# Fitting a nanobody around a helical leucine

A leucine on one helix of the target, a GIY-YIG nuclease family protein from Paenibacillus, sits among side chains from the starting nanobody's framework and all three CDRs. Acidic and aromatic residues flank it, and a pair of strands lies nearby.

Target sequence: MFTIKDELLSMIRVAGVKVLDEQIQVENRGNPHKLTKLNGKIVVYTFSYEGQHLKIGKAGPKSAARVNSHHYDPDSSMSNLSKSILGDTDFELYALSKSTVGEWIKNNTERIDILIDYQLGIFILNFVEAYLHLKFQPKYEGYEGQRRK

Starting nanobody, a VHH of 126 residues: QVQLQESGGGLVQAGGSLRLSCAASGNLSRRVVAGWYRQAPGKERELVASITDSGITVYADSVKGRFTISRDNAKNTVYLQMNSLKPEDTAVYYCAALVLYPSSGGFPGLVLRLYWGQGTQVTVSS

Backbone model:
């Protein structure tokens, strides 16, 4: 079984782009989710619940504080996982509210961060994000007709 | 697919008790959370109680201390014990369960689907 890191490295190299193994790091944020330290890196991240991917996002190196908070805060003006869960009838049985959804996400979802050396640049960041969208088909993104019924 | 069948509803005087049952049948997959909603005429549907497959429970404030949710995994059944019933508990009670299934359409992974029962009437007379 190839890891997601191995898949990404292989595809980047097939495209003719030089990449070192250490320039791509895959980190699980744990349970509860721990703060992300970007250390000058760019990130693509995914949230899943019981194996169903819910949301994929990306951030640049200056966005670490926002990235650690906005998906857990339904009042954030940016697109965020908290708003999506609160509006999803599939999650109504958990009785989540604006005040509880953030902690629920930290304790009940798996968050995987793909940390990418800044030197690899925006085209690699966008490629990784697109690859994860294709691979995981997240619940709150993608074609709505395939998710109905 | 999962089918949910409620039973145990009926007419009861204020102060009385009822026990609702919700039996699951069909293509039984993991039910990650199950529970009860109710809807009174002219009101929005509200969550009454839920219970996860690990036993974590949630109750609406209006029923805490009076209602108890439980599940019997061997019978694939969820129960709502309703004590000290009040006229304002009058509603149609719906069982619901969030179930994991394999993704359809050729995509890998699992998807969550919420299933509903048909509802059972509970009427509490004063």
């Amino acid at each position: 079984m190839f890891t997601i890191k191995d898949e990404l490295l292989s595809m980047i190299r097939v495209a003719g782009v030089k990449v070192l193994d250490e320039q791509i790091q895959v980190e699980n944020r744990g349970n509860p989710h721990k703060l992300t330290k970007l250390n000058g890196k760019i990130v693509v991240y995914t949230f899943s619940y019981e194996g169903q991917h819910l949301k994929i996002g990306k951030a640049g190196p200056k966005s670490a504080a926002r990235v650690n908070s906005h998906h857990y805060d339904p009042d954030s003006s940016m697109s965020n996982l908290s708003k999506s869960i609160l509006g999803d009838t599939d999650f109504e049985l958990y009785a989540l509210s604006k005040s509880t959804v953030g902690e629920w996400i930290k304790n009940n979802t798996e968050r995987i961060d793909i940390l990418i050396d800044y030197q690899l640049g925006i085209f690699i960041l966008n490629f990784v994000e697109a690859y994860l969208h294709l691979k995981f088909q997240p619940k709150y993104e993608g074609y709505e007709g395939q998710r109905r019924k | 697919q999962v089918q949910l069948q409620e039973s145990g509803g009926g007419l009861v005087q204020a102060g009385g008790s009822l026990r609702l049952s919700c039996a699951a049948s069909g293509n039984l997959s993991r039910r990650v959370v199950a529970g009860w909603y109710r809807q009174a005429p002219g009101k929005e549907r509200e969550l009454v109680a839920s219970i996860t497959d690990s036993g974590i429970t949630v109750y609406a404030d209006s029923v805490k201390g009076r209602f108890t949710i439980s599940r019997d995994n061997a019978k694939n059944t969820v129960y709502l014990q309703m004590n000290s019933l009040k006229p304002e508990d009058t509603a149609v009670y719906y069982c619901a369960a969030l179930v994991l299934y394999p993704s359809s359409g050729g995509f890998p992974g699992l998807v969550l689907r919420l299933y509903w029962g048909q509802g059972t009437q509970v009427t509490v007379s004063s």

All structures and outcomes here come from computer prediction, not from experiment. Numbering runs sequentially along each chain, without an antibody scheme. Each variant is compared with its parent, the best design so far.

That leucine is target L93. At the outset, binder V33, Y37, L47, S50 and A96 rest against it, while binder R30 and R45 form salt bridges with target E50 and E92.

## The helix around target D90 and L93

The first variant combines V32->M in CDR1 with L98->Y and F107->Q in CDR3. The original side chains lie against target E50, D90 and Q137, respectively. The result is a predicted loss, with no reliable pose. Extra bulk at 32 or 98 could be responsible, as could losing the ring at 107.

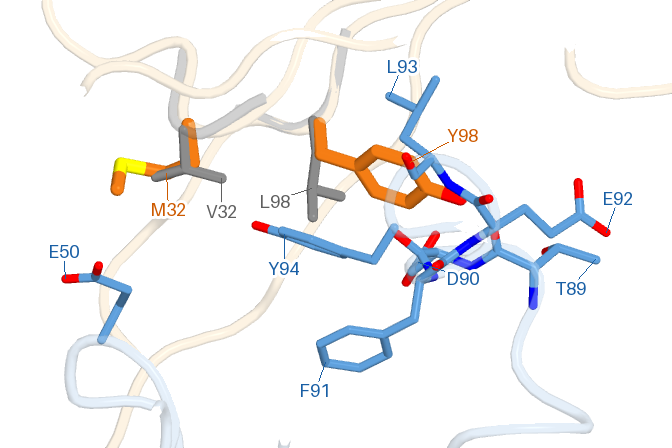
L98->Y and V32->M overlaid on the parent's pose near target E50, D90 and L93, with old side chains gray, new ones orange and target residues blue. Throughout, dashed lines are the polar contacts of just the one model drawn; the text counts only contacts that most of the models share.

Next, V32->F is paired with A96->W in CDR3. The valine touches target E50 and the alanine target L93. The modelled interface deteriorates, and the binder cannot be placed with confidence. Both replacements put rings where small side chains already reach the target, so crowding is plausible.

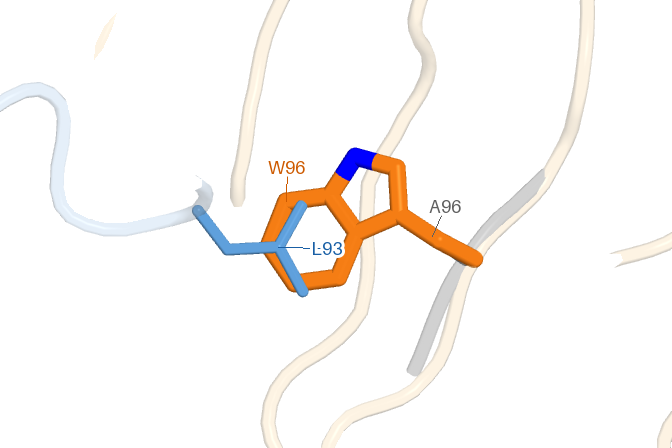
A96->W overlaid on the parent's pose beside target L93.

L98->T changes only the CDR3 leucine lying against target D90. It brings a large predicted gain and becomes the parent. T98 hydrogen-bonds to the backbone of target D90, as binder L114 now does too, and binder T52 meets target Y94. Binder Y37 loses its hydrogen bond to the backbone of target L93, and binder L47 no longer packs there. A small polar side chain probably suits this acidic spot better than leucine or tyrosine, offering the backbone a partner while letting the nanobody settle differently.

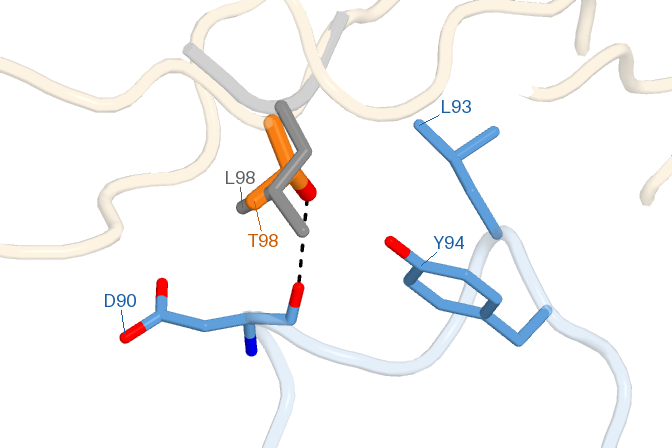
L98->T with target D90, L93 and Y94.

S50->D and F107->P follow. Binder S50, in CDR2, touches target L93 and hydrogen-bonds to its backbone, while F107 rests on target Q137. This pair is predicted to be strongly deleterious, leaving no dependable pose. Aspartate cannot normally donate a hydrogen bond as serine does, and proline could bend CDR3 out of shape.

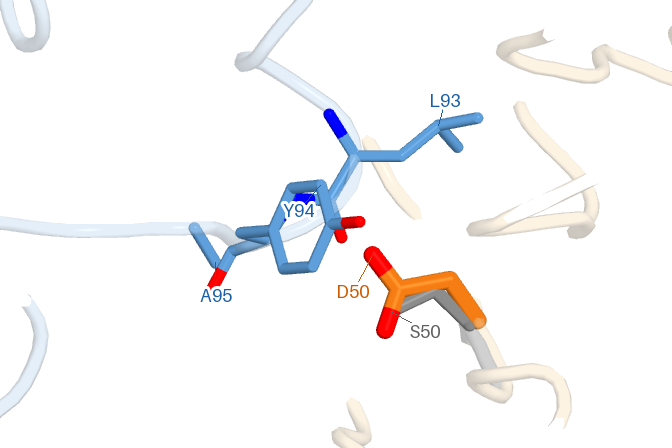
S50->D overlaid on the parent's pose near target L93, Y94 and A95.

A96->W returns, now with V111->A in CDR3. A96 contacts target L93, and V111 only grazes target Q52. The predicted loss is large, and no convincing complex emerges. Both variants carrying W96 have lost ground, which suggests little room beside the leucine, though neither tests it alone.

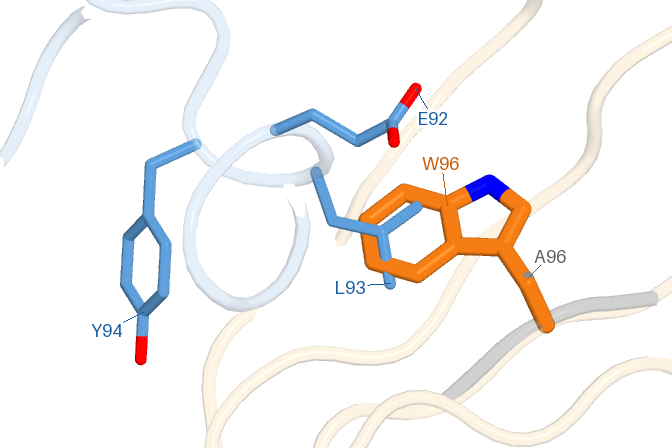
A96->W overlaid on the parent's pose near target E92, L93 and Y94.

V33->W replaces the CDR1 valine that sits against target L93 and Y94, and V111->Q alters the light contact with target Q52. The modelled interface deteriorates sharply, with no trustworthy placement. Tryptophan may be too large for the valine's space, although the glutamine could contribute.

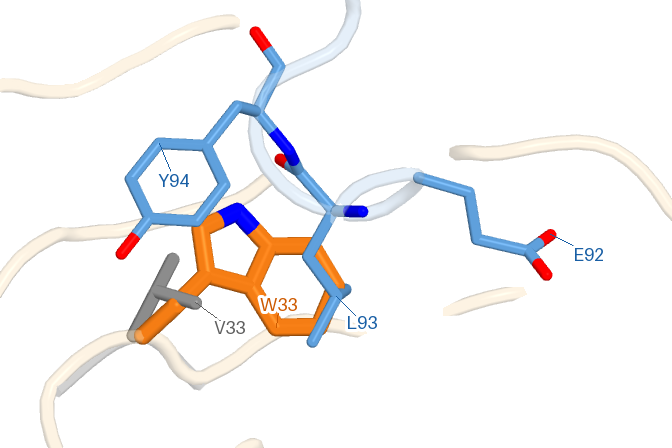
V33->W overlaid on the parent's pose near target E92, L93 and Y94.

Another variant takes V33->I at the same spot on target L93 and Y94, along with L110->Y at a CDR3 residue that brushes target Q52. It is predicted to be neutral, so the parent stays. I33 keeps the valine's contacts. Y110 lies against target G51 and forms a backbone-to-backbone hydrogen bond with it, while binder T52 loses touch with target Y94. Position 33 appears to tolerate an extra carbon, and the new contacts bring no net benefit.

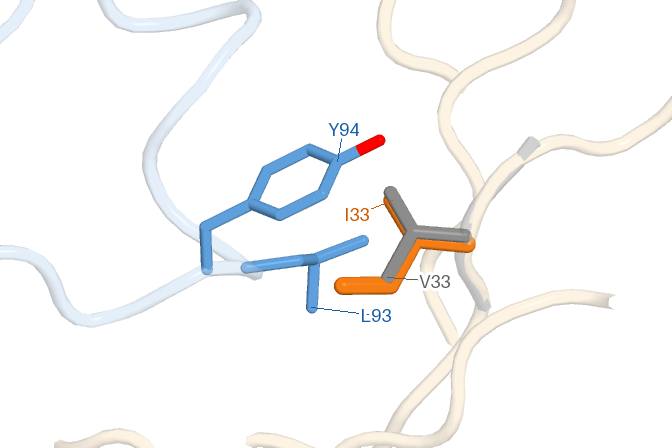
V33->I against target L93 and Y94.

## CDR3 between the helix and the strands

S50->P comes with L114->I. The serine hydrogen-bonds to the backbone of target L93. The CDR3 leucine touches target T89 and L93 and makes a backbone hydrogen bond to D90. A large predicted loss follows, and the pose is uncertain. Proline removes the hydroxyl and may distort the binder's strand, making it a likelier cause than the modest change to isoleucine.

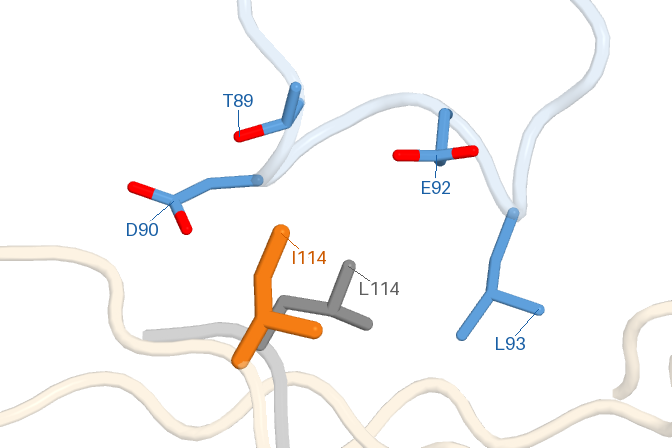
L114->I overlaid on the parent's pose near target T89, D90, E92 and L93.

L100->K and L114->H replace two CDR3 leucines, one against target E50 and the other against the helix at T89, D90 and L93. The pair is predicted to be markedly deleterious. The binder shifts: H114 packs against target Y49, E50 and N108 and hydrogen-bonds to the latter two, K100 just reaches target N31, and binder R30 loses its salt bridge to target E50. The new polar contacts apparently cannot make up for the original arrangement.

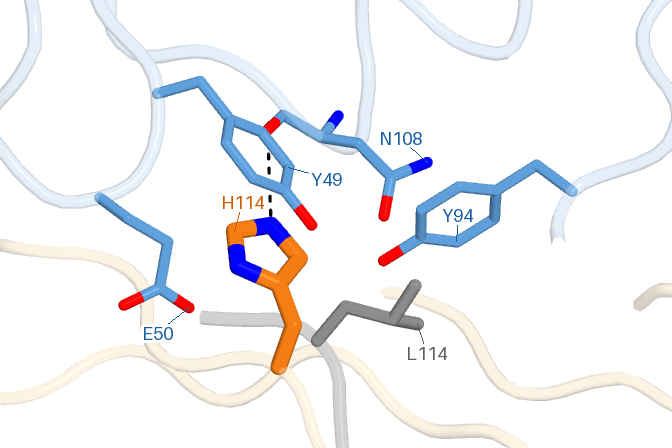
L114->H near target Y49, E50, Y94 and N108, with the parent overlaid on the variant's pose.

V111->P, L112->F and L114->A rework one stretch of CDR3. V111 skims target Q52, L112 lies against target Y49, Q52 and F91 with a backbone hydrogen bond to Q52, and L114 contacts the helix. The modelled interface deteriorates badly, without a credible pose. Proline restricts the backbone, phenylalanine adds bulk and alanine removes packing, and any of these could unseat the segment.

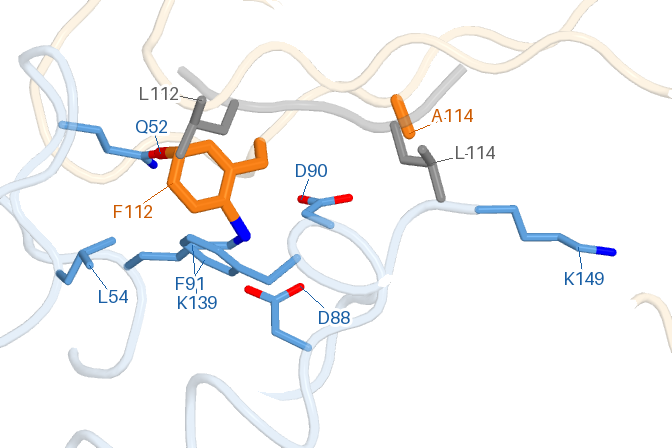
L112->F and L114->A with target residues including Q52, D90 and F91.

R113->N is tested alone, at a CDR3 arginine that makes only slight contact with target D90. The outcome is a large predicted loss, with no well-defined complex. So light a contact does not explain it. The arginine may offer longer-range attraction to an acidic surface, or help shape the loop.

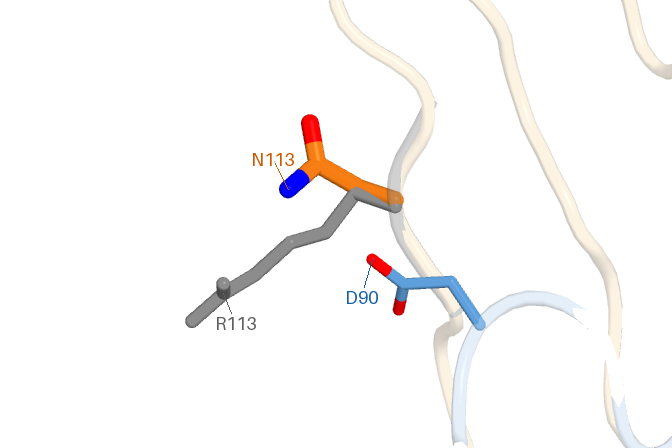
R113->N beside target D90.

## The rim of the site

A34->G trims a CDR1 residue that barely reaches target L93, and G106->V changes a CDR3 residue with no consistent target contact. The modelled interface improves, and both replacements are carried forward. G34 still only grazes L93, and V106 has no steady partner. The contacts do not account for the gain, which could reflect altered loop shape from either change.

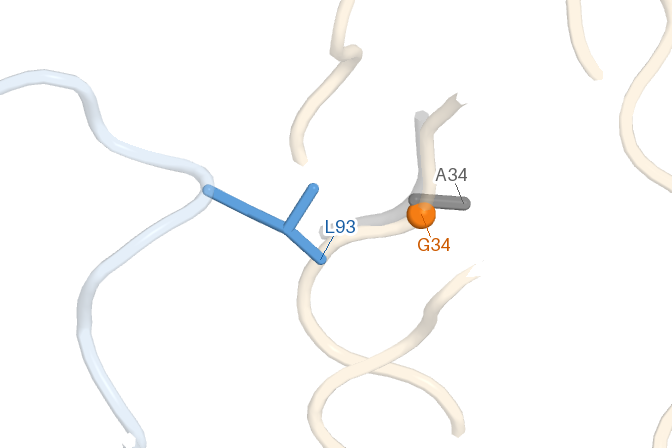
A34->G beside target L93.

On this parent come R31->V in CDR1, and G109->E and L114->I in CDR3. Neither R31 nor G109 touches the target consistently, while L114 rests on target L93 and makes a backbone hydrogen bond to D90. The combination is predicted to be beneficial and becomes the parent. I114 keeps both interactions and also packs against D90, E109 lightly touches target K135, and V31 has no steady contact. Closer packing or charge attraction may help, but the credit cannot be divided. The result also points to proline as the trouble in the earlier I114 variant.

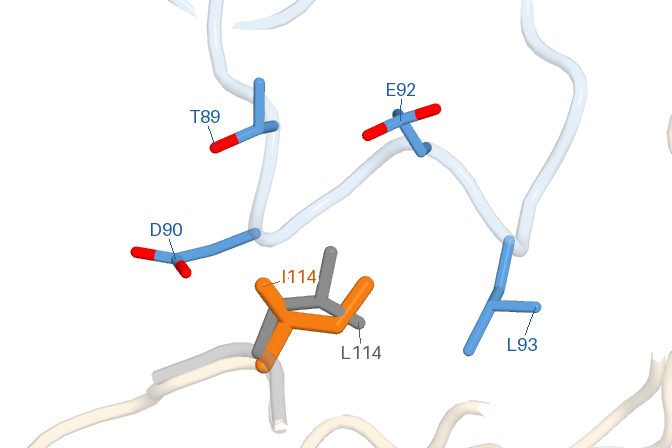
L114->I with target T89, D90, E92 and L93.

V111->I is combined with R113->N. V111 now packs against target Q52, and R113 still just brushes target D90. The predicted loss is large. Both new residues keep those contacts and binder I114 reaches target T89, while binder V32 loses target E50. These small shifts explain little, but asparagine is the main suspect given its result alone.

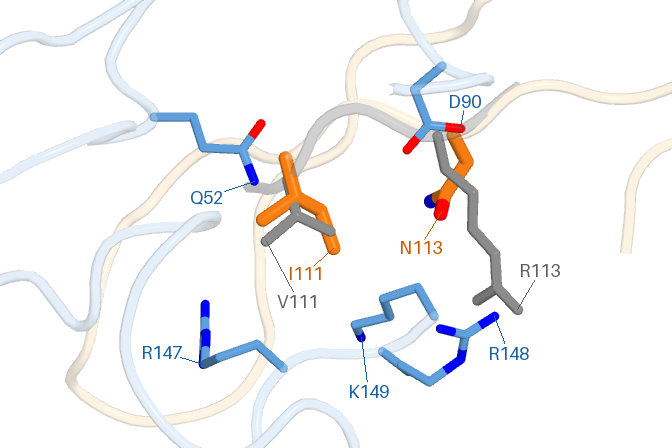
V111->I and R113->N with target residues including Q52 and D90.

## Contacts across the helix and target E50

S50->T, V111->A and I114->L alter the hydrogen bond to the backbone of target L93, the packing on Q52, and the contacts with D90 and L93, respectively. Together they are predicted to be deleterious. T50 touches L93 without the hydrogen bond, A111 barely reaches Q52, and L114 keeps its backbone bond to D90 but stops packing there. Binder T98 gains target Y94, but binder Y37 lets go of target E92, and binder V32 of target Y49. Several small losses probably add up.

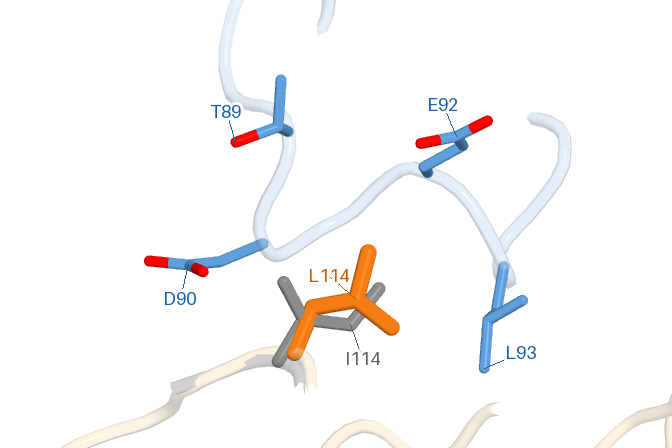
I114->L with target T89, D90, E92 and L93.

G34->N, L100->A and F107->Y change residues that graze target L93, lie against E50 and rest on Q137, respectively. The modelled interface deteriorates steeply, and the pose is unreliable. Asparagine may crowd the leucine, or alanine may leave a gap at E50; the tyrosine's role is unresolved.

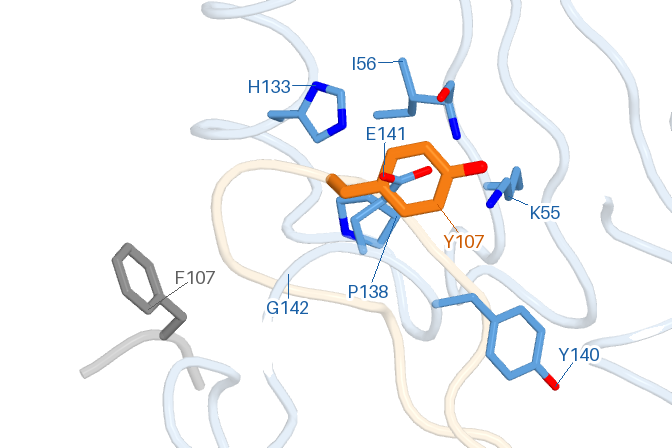
F107->Y overlaid on the parent's pose near target residues including H133, P138 and Y140.

S50->R and D53->F in CDR2 come with A97->S in CDR3. S50 hydrogen-bonds to the backbone of target L93, D53 sits near the like-charged target E50, and A97 brushes L93. The variant shows a large predicted loss and finds no confident placement. Any relief from charge repulsion may be outweighed by forcing arginine into a serine's space.

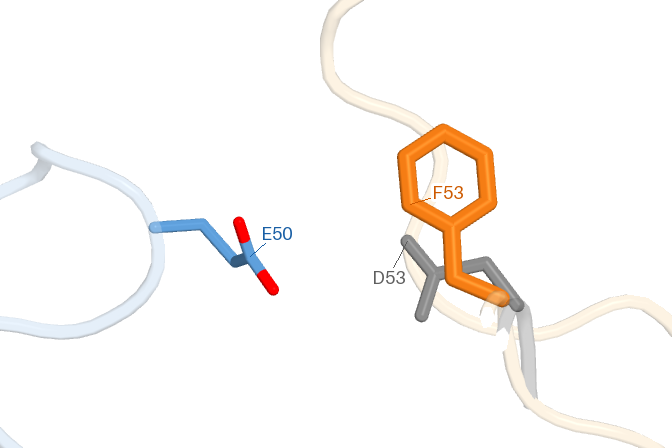
D53->F overlaid on the parent's pose near target E50.

S103->G, L112->T and I114->Y all fall in CDR3. S103 has no regular partner, L112 packs against target Y49 and F91, and I114 against target D90 and L93; the latter two also make backbone hydrogen bonds to the target. The trio is predicted to be strongly deleterious, with no reliable pose. Threonine may be too short and polar for the aromatic patch, and tyrosine too bulky for the helix.

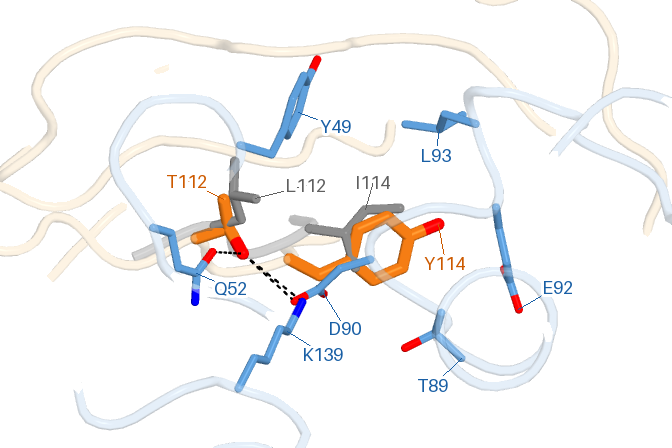
L112->T and I114->Y with target residues including Y49, D90, F91 and L93.

## What this target wants

The best design carries R31->V, A34->G, L98->T, G106->V, G109->E and L114->I. It represents a large predicted gain over the start, though its modelled interface is only moderately confident.

Final sequence: QVQLQESGGGLVQAGGSLRLSCAASGNLSRVVVGGWYRQAPGKERELVASITDSGITVYADSVKGRFTISRDNAKNTVYLQMNSLKPEDTAVYYCAATVLYPSSGVFPELVLRIYWGQGTQVTVSS

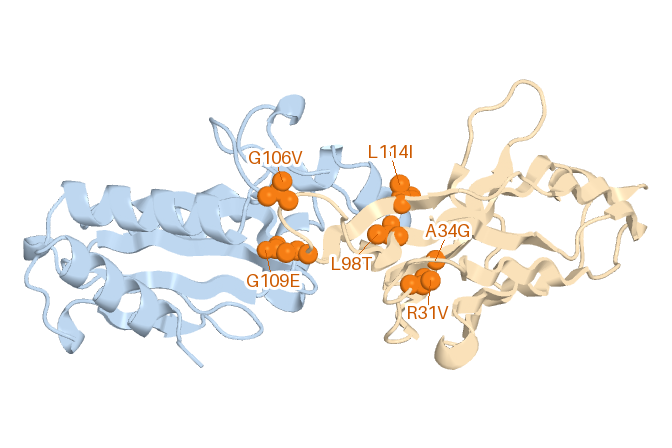
The final complex, with the target pale blue, the binder pale orange and side chains that differ from the start as orange spheres.

The predictions favor compact side chains around target L93: valine or isoleucine at binder position 33, alanine at 96, and serine at 50 to hydrogen-bond to the backbone. The clearest single lesson is threonine at binder 98, which pairs with the backbone of target D90. In CDR3 they favor aliphatic residues, with L112 on target Y49 and F91, and isoleucine or leucine at 114 on the helix.

Binder R30 and R45 meet target E50 and E92, and Y37 hydrogen-bonds to E92, although none of these is varied. Binder V32 and L100 on target E50, and F107 on Q137, complete the edges. R113 appears worth keeping despite its light contact.

The predictions disfavor asparagine at binder 113 and, on the weaker evidence of combined replacements, large rings at 32, 33, 96, 98, 112 and 114, proline near the interface, and any substitute tried for S50.